# Reading a Nanobody Interface, One Mutant at a Time

The target is an Arm DNA-binding domain-containing protein from Hymenobacter, and the sequence shown may be one domain of it: MVTQFVLRTDKKDSVGRCPVHLVVYFDGVRLKCATGEKCKPADWNASRQEFRKSYPLPDDANALLARLTNDALAWWRKLRAEGEAPTVAGLRVALRPASVPEAVVVE

The binder is a nanobody, numbered here simply by position along the chain, and its starting sequence is: QVQLVESGGGLVQSGDSLRLSCTASGRISDLDQIGWYRQAPGKRRELVADIIRGKGPFYADSVKGRFTISRDNTKDTVYLQMNSLKPEDTAVYYCNAFSLRTRKEYWGKGTQVTVSS

The structures and the binding outcomes discussed below are all predictions computed from modeled complexes of target and binder; none has been measured.

## Gln33Tyr and Ile52Trp

The first mutant combines Gln33Tyr in CDR1 with Ile52Trp in CDR2, and the calculation strongly disfavors it. In the starting design, the binder's Gln33 hydrogen-bonds to the backbone of the target's Met1, while Ile52 rests against the target's Leu73. With both swaps in place, the model no longer settles on a trustworthy pose, so the new contacts cannot be read. Both new side chains are much bulkier, and they may not fit here, though the pair cannot be untangled. The starting design remains the baseline.

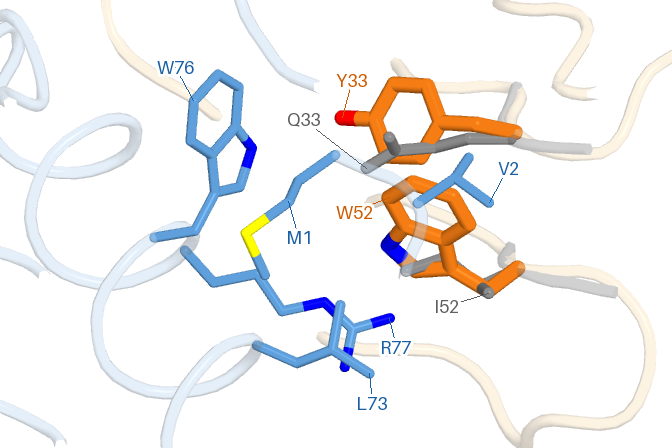
Close-up of Ile52Trp and Gln33Tyr laid onto the earlier design's pose, with the old side chains gray, the new ones orange and target residues Met1, Val2, Leu73, Trp76 and Arg77 blue. Each close-up shows one of several predicted models, with close polar atoms joined by dashes; the text follows the consensus of the predictions, so the two can differ.

## Asp32Pro, Asp50Glu and Ile52His

Next come three swaps together: Asp32Pro in CDR1, and Asp50Glu and Ile52His in CDR2. Predicted affinity increases plainly. Asp32 hardly met the target's Val2, whereas Pro32 sits firmly against it. Glu50 keeps the salt bridge that Asp50 made with the target's Arg77. His52 stays on Leu73 and adds a hydrogen bond to the backbone of Met1, although Gln33 loses its own bond there. Arg44 also gives up its contacts with Gly83 and Glu84. A nonpolar proline probably suits Val2 better than a charged aspartate does, but the gain belongs to the trio. All three swaps enter the baseline.

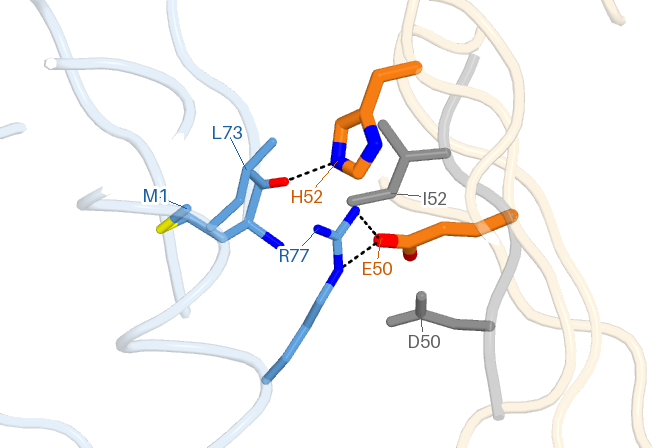
Close-up of Ile52His and Asp50Glu, with target residues Met1, Leu73 and Arg77.

## His52Thr

His52Thr is a single swap in CDR2, and the calculation strongly disfavors it. The baseline's His52 bonds to the backbone of Met1 and lies against Leu73. With Thr52, no reliable pose emerges. Threonine is smaller than histidine and may not replace both contacts in this setting, where residue 50 is a glutamate. The baseline keeps His52.

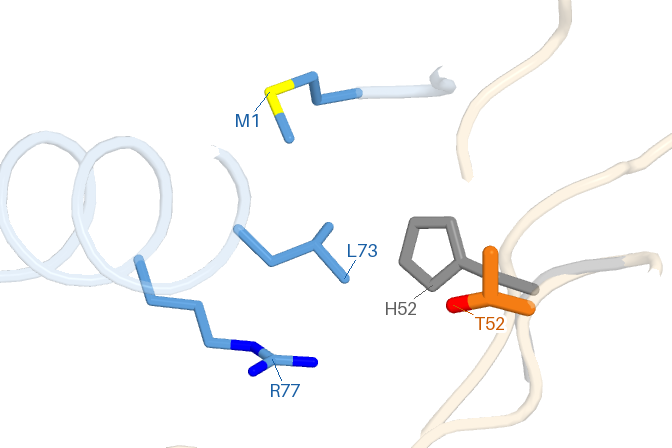
Close-up of His52Thr, with target residues Met1, Leu73 and Arg77.

## Phe98Gly, Leu100Ile and Arg103Glu

This mutant changes three CDR3 residues at once, Phe98Gly, Leu100Ile and Arg103Glu, and its predicted affinity decreases sharply. In the baseline, Phe98 covers the target's Val2, Tyr25 and Phe26, and Leu100 touches Tyr25. Arg103 packs against Tyr25 and Arg30 and shares a backbone-to-backbone hydrogen bond with Gly28. The modeled pose becomes unreliable once all three change. Glycine has no side chain with which to replace the phenylalanine, a likely part of the problem, but the shares of the other two stay unknown. The baseline stands.

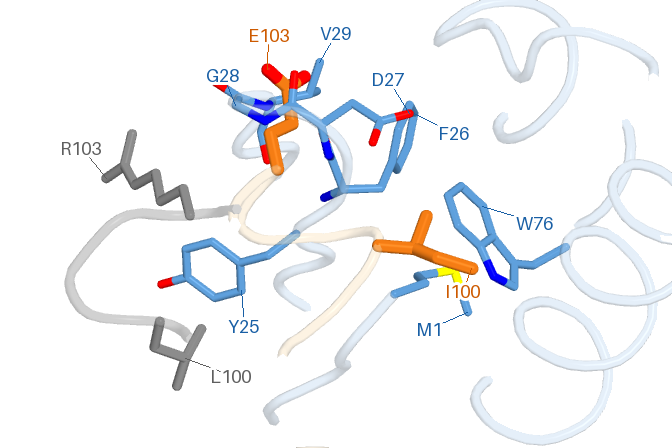
Close-up of Arg103Glu and Leu100Ile laid onto the earlier design's pose, with target residues Met1, Tyr25, Phe26, Asp27, Gly28, Val29 and Trp76.

## His52Lys and Phe98Tyr

His52Lys in CDR2 is paired here with Phe98Tyr in CDR3, a combination strongly disfavored by the calculation. His52 had been serving Met1 and Leu73, and Phe98 had been serving Val2, Tyr25 and Phe26. The mutant gives no dependable pose in which to look for replacements. Lysine brings a positive charge towards a site that already holds the target's Arg77, which may hurt. Tyrosine stays aromatic but adds a polar group, and its own effect cannot be separated. Neither swap is kept.

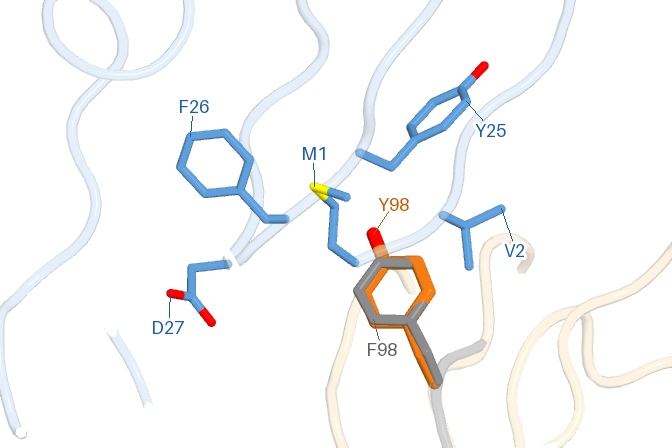
Close-up of Phe98Tyr laid onto the earlier design's pose, with target residues Met1, Val2, Tyr25, Phe26 and Asp27.

## Pro32Ile, Phe98Trp and Arg103Leu

With Pro32Ile in CDR1 and Phe98Trp and Arg103Leu in CDR3, predicted affinity falls a long way. The baseline's Pro32 and Phe98 both touch Val2, and Phe98 and Arg103 both touch Tyr25. None of these contacts can be confirmed in the mutant, whose pose is uncertain. All three newcomers are nonpolar, so greasiness alone evidently does not satisfy this region. Tryptophan's larger size is one possible difficulty among the three. The baseline is unchanged.

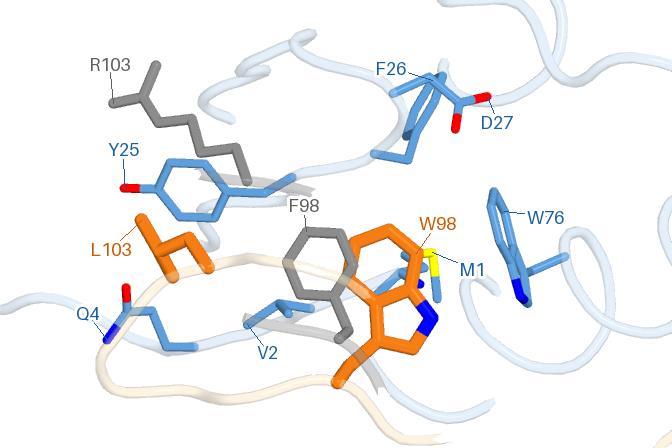
Close-up of Phe98Trp and Arg103Leu, with target residues Met1, Val2, Gln4, Tyr25, Phe26, Asp27 and Trp76.

## Phe98Asp and Leu100Ile

The pair Phe98Asp and Leu100Ile, both in CDR3, is strongly disfavored by the calculation. Phe98 fills a mostly nonpolar site around Val2, Tyr25 and Phe26, beside Leu100 on Tyr25. After the swaps, the model offers no pose worth trusting. A charged aspartate is probably a poor stand-in for phenylalanine among such neighbors, while the contribution of the gentler Leu100Ile remains open. Both original residues stay.

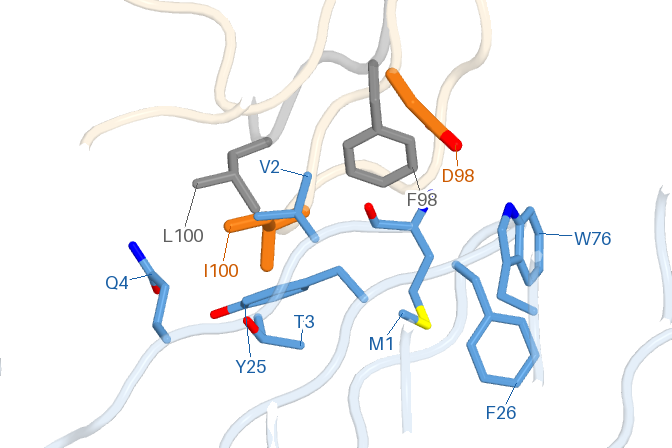
Close-up of Phe98Asp and Leu100Ile laid onto the earlier design's pose, with target residues Met1, Val2, Thr3, Gln4, Tyr25, Phe26 and Trp76.

## Pro32Val, Arg103Glu and Glu105Asp

Pro32Val in CDR1 joins Arg103Glu and Glu105Asp in CDR3, and predicted affinity decreases sharply. Here Pro32 contacts Val2, Arg103 lies on Tyr25 close to the like-charged Arg30, and Glu105 forms a salt bridge with the target's Arg80 despite having Asp27 nearby. On paper, Glu103 should relieve the clash of charge with Arg30. The calculation shows no such benefit, and the pose is lost to confidence. Aspartate keeps the charge at 105 but is shorter, so it may reach Arg80 less well. No single swap can be blamed, and the baseline holds.

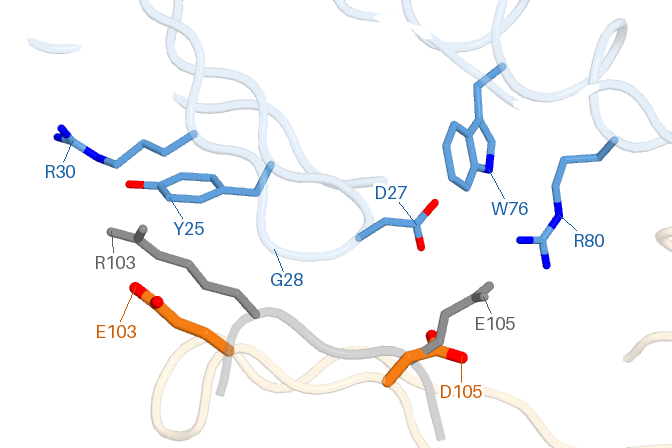
Close-up of Arg103Glu and Glu105Asp laid onto the earlier design's pose, with target residues Tyr25, Asp27, Gly28, Arg30, Trp76 and Arg80.

## Glu50Gln and Arg103Phe

Glu50Gln in CDR2 and Arg103Phe in CDR3 make a mutant that the calculation strongly disfavors. Glu50 holds Arg77 through a salt bridge; Arg103 leans on Tyr25 and Arg30 and bonds to Gly28 through its backbone. The mutant's pose is too uncertain to show what replaces them. Glutamine is close to glutamate in size but lacks its charge, so it cannot form the salt bridge, a plausible cost. Arg103Phe may contribute too. The baseline retains Glu50 and Arg103.

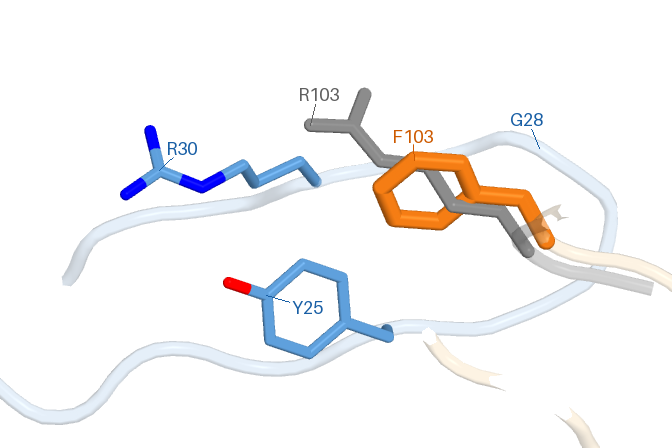
Close-up of Arg103Phe laid onto the earlier design's pose, with target residues Tyr25, Gly28 and Arg30.

## Phe98Lys

Phe98Lys stands alone in CDR3, so its result can be pinned to one position: predicted affinity decreases sharply. The baseline's Phe98 spreads over Val2, Tyr25 and Phe26. No confident placement is found for the mutant. Exchanging an aromatic, nonpolar side chain for a charged one probably sacrifices the match with these neighbors. Phe98 stays in the baseline.

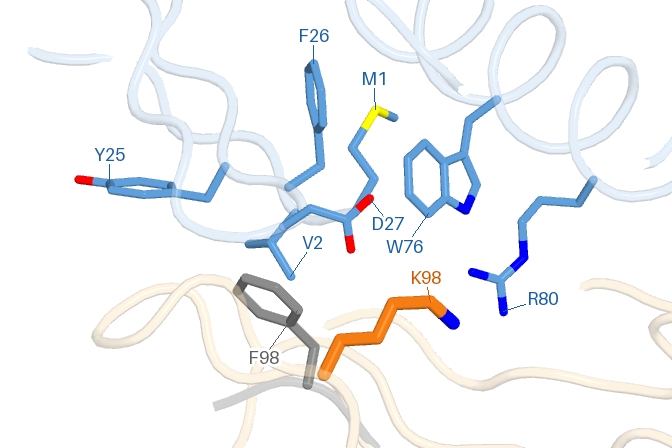
Close-up of Phe98Lys laid onto the earlier design's pose, with target residues Met1, Val2, Tyr25, Phe26, Asp27, Trp76 and Arg80.

## Glu50Asp and Arg101Lys

Glu50Asp in CDR2 comes with Arg101Lys in CDR3, and the calculation favors the mutant plainly. The salt bridge to Arg77 survives with the shorter acid, and residue 101 has no steady target contact before or after. Elsewhere, Gln33 regains its bond to the Met1 backbone and reaches the target's Trp76, while Arg44 returns to Gly83. In exchange, Lys55 leaves Thr69, Phe98 leaves Phe26, and Arg103 loses its bond to Gly28. The shorter side chain may let the interface settle differently, but the two swaps were not separated. Both join the baseline.

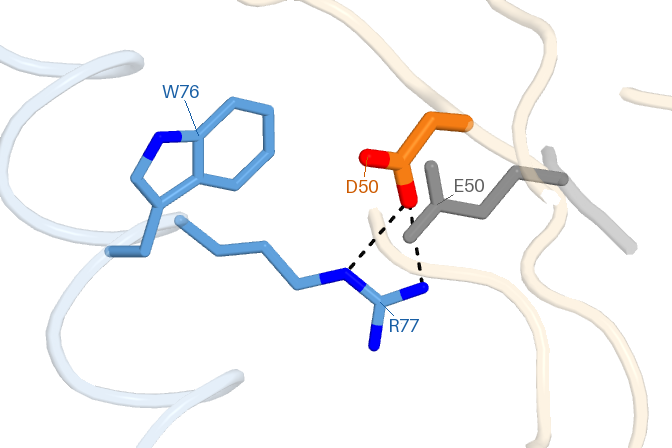
Close-up of Glu50Asp, with target residues Trp76 and Arg77.

## Pro32Arg

Pro32Arg, a lone swap in CDR1, is strongly disfavored by the calculation. Arg32 still lies against Val2, just as Pro32 did, and the only loss noted is Leu100's contact with Gln4 of the target. These modest changes do not explain so large a drop. The lesson is that keeping a contact is not the same as keeping predicted affinity. Pro32 remains.

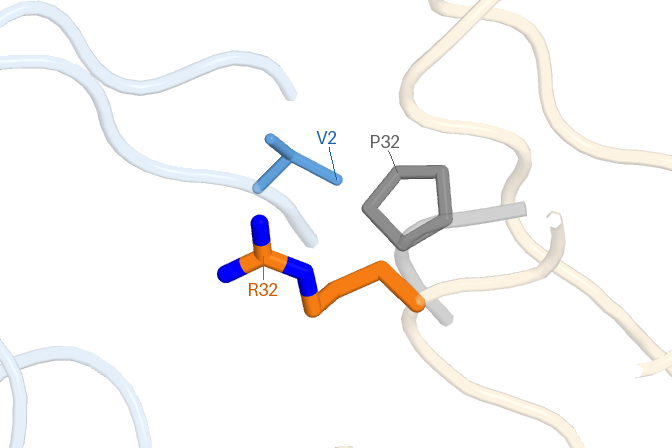
Close-up of Pro32Arg, with target residue Val2.

## Asp50Asn

Asp50Asn changes a single CDR2 residue, and predicted affinity falls steeply. Asp50 makes the salt bridge to Arg77; with Asn50, the model cannot commit to a pose. Asparagine is nearly the same size as aspartate but carries no charge, so this swap points to the negative charge itself as the likely need. Asp50 stays in the baseline.

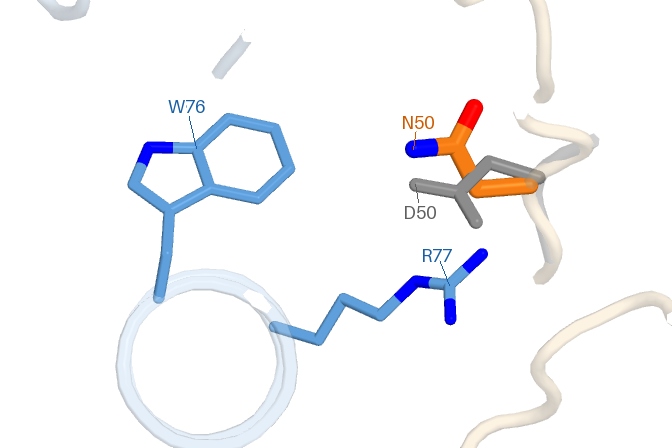
Close-up of Asp50Asn laid onto the earlier design's pose, with target residues Trp76 and Arg77.

## Asp50Arg, Phe58Leu and Phe98Glu

Two CDR2 swaps, Asp50Arg and Phe58Leu, are joined by Phe98Glu in CDR3, and the calculation strongly disfavors the set. The baseline's Asp50 pairs with Arg77, Phe58 covers Arg77 and the target's Ala81, and Phe98 lies on Val2 and Tyr25. No trustworthy pose remains. Arg50 would set a positive charge facing Arg77's own, a likely source of repulsion, although the other two swaps could also be costly. The baseline keeps all three residues.

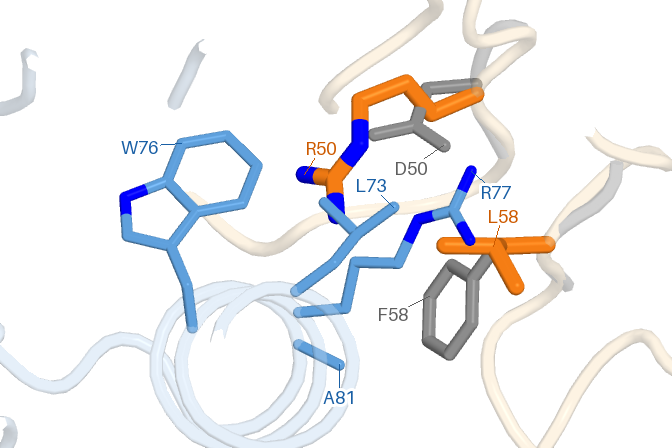
Close-up of Phe58Leu and Asp50Arg laid onto the earlier design's pose, with target residues Leu73, Trp76, Arg77 and Ala81.

## His52Thr, with Asp50 in place

His52Thr returns, now in a baseline carrying Asp50 and Lys101, and this time it is favored by the calculation, with a plain increase in predicted affinity. His52 touched Leu73 and bonded to the Met1 backbone. Thr52 keeps Leu73 and hydrogen-bonds to Arg77 instead. Gln33 now packs on Met1, Glu46 on Ala81 and Lys55 on Thr69. Threonine's small, polar side chain seems to suit the site beside Asp50, where the same swap beside Glu50 failed to please the model. Lys101 also differs between the two settings, so the cause is not fully isolated. Thr52 enters the baseline.

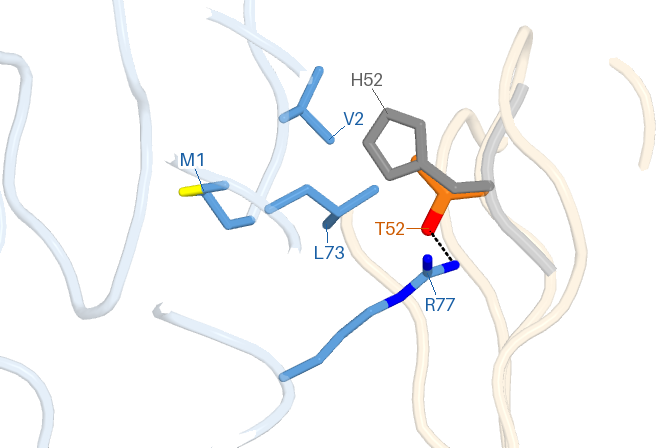
Close-up of His52Thr, with target residues Met1, Val2, Leu73 and Arg77.

## Pro32Lys and Leu100Val

Combining Pro32Lys in CDR1 with Leu100Val in CDR3 sharply decreases predicted affinity. Lys32 still touches Val2, but Val100 has no steady contact where Leu100 had met Val2, Gln4 and Tyr25. Arg103 gains a hydrogen bond to Tyr25, while Gln33 loses its packing on Met1 and Lys55 loses Thr69 altogether. Valine is smaller than leucine and probably falls short, though Pro32Lys may share the blame. The baseline is kept.

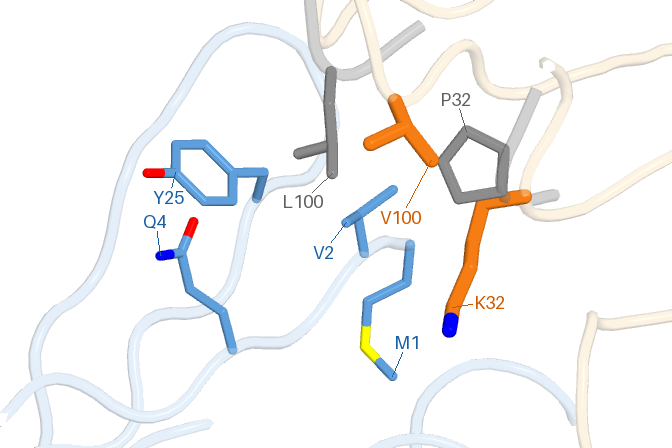
Close-up of Leu100Val and Pro32Lys, with target residues Met1, Val2, Gln4 and Tyr25.

## Asp50Glu, with Thr52 in place

Asp50Glu, alone in CDR2, is strongly disfavored by the calculation. Asp50 pairs with Arg77, which also receives a hydrogen bond from Thr52. The mutant yields no reliable pose. Glutamate has the same charge, so charge cannot be the whole story; its extra length may be awkward next to Thr52. Glu50 had been acceptable alongside His52, which suggests that the two positions should be chosen together. Asp50 stays.

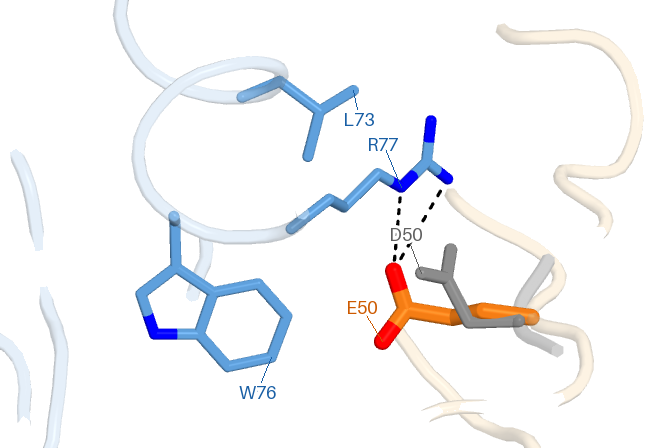
Close-up of Asp50Glu, with target residues Leu73, Trp76 and Arg77.

## Pro32Ser

Pro32Ser, a single swap in CDR1, brings a sharp decrease in predicted affinity. Where Pro32 sat squarely on Val2, Ser32 only grazes Met1 and Val2. The whole pose shifts as well: Arg44 loses its salt bridge with Glu84, and Lys55 loses its contacts with Thr69. Serine is smaller and more polar, so it probably makes a weaker partner for Val2. The baseline keeps Pro32.

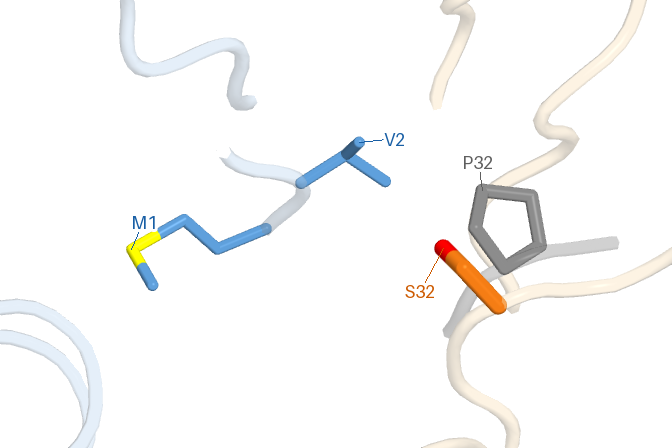
Close-up of Pro32Ser, with target residues Met1 and Val2.

## Gln33Glu and Phe58Tyr

Gln33Glu in CDR1 and Phe58Tyr in CDR2 together are strongly disfavored by the calculation. Gln33 bonds to the Met1 backbone and packs on Met1 and Trp76; Phe58 covers Arg77 and Ala81. The model finds no dependable pose for the pair. Glu33 adds a negative charge and Tyr58 a polar group, either of which may be unwelcome, but the result does not say which matters. Both original residues remain.

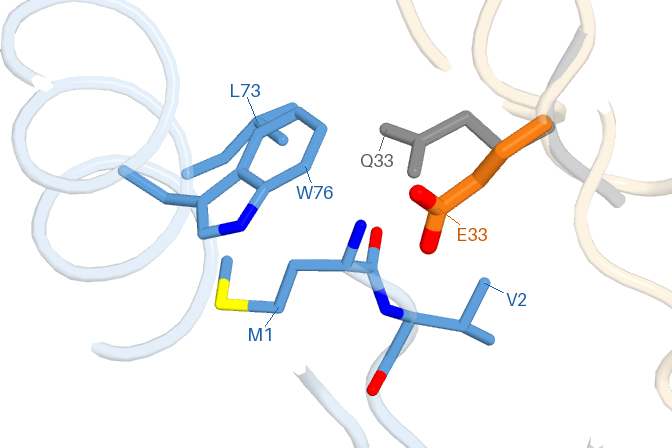
Close-up of Gln33Glu laid onto the earlier design's pose, with target residues Met1, Val2, Leu73 and Trp76.

## The best design and what this target wants

The last baseline is the best design overall. It differs from the start by Asp32Pro, Ile52Thr and Arg101Lys, and its predicted affinity is far higher: QVQLVESGGGLVQSGDSLRLSCTASGRISDLPQIGWYRQAPGKRRELVADITRGKGPFYADSVKGRFTISRDNTKDTVYLQMNSLKPEDTAVYYCNAFSLKTRKEYWGKGTQVTVSS

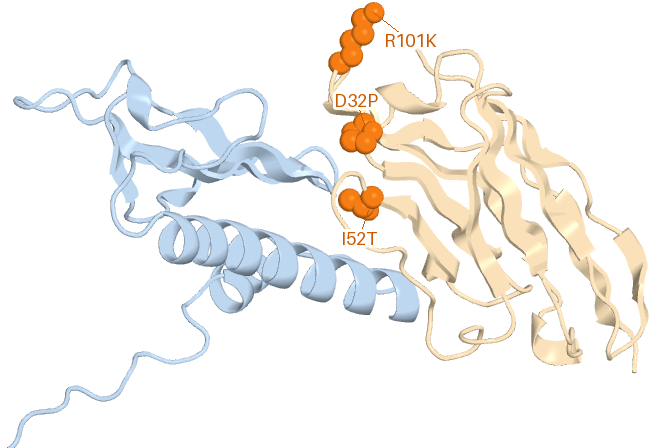
The whole final complex, with the target pale blue, the binder pale orange and the side chains that differ from the start shown as orange spheres.

The predictions favor a negative charge at position 50, facing the target's Arg77. Neutral Asn50 fails on its own, and Gln50 and Arg50 fail in company. The acid's length depends on its neighbor: Glu50 is tolerated with His52, while Asp50 is clearly preferred with Thr52. Position 52 wants a modest side chain that can rest on Leu73 and also hydrogen-bond. Trp52 and Lys52 fare badly, though only in combinations.

In CDR3, Phe98 is the favored partner for Val2 and Tyr25. Lys98 is disfavored alone, and every other replacement is disfavored in company, so keep the phenylalanine and avoid charge there. Leu100 supports the same patch; valine and isoleucine appear only in losing combinations, which makes leucine the cautious choice. Arg103 and Glu105 are also best left alone, with the same doubt.

In CDR1, Pro32 suits Val2 in the models, and arginine and serine are each disfavored as single swaps. Gln33 serves Met1 and Trp76, and neither a bulky Tyr33 nor a charged Glu33 is supported, though both were tested alongside other swaps. Phe58, over Arg77 and Ala81, carries a similar caution.

Several contacts were never tested by mutation: Tyr37 and Leu47 on Arg80, Arg44 with Glu84, and Lys55 with Thr69 and Asn70. They look useful in the final model, and keeping them is the conservative course. Above all, the predictions favor small, compatible changes: an acid for Arg77, a fitted nonpolar surface for Val2 and Tyr25, and no new charge set against either without a partner.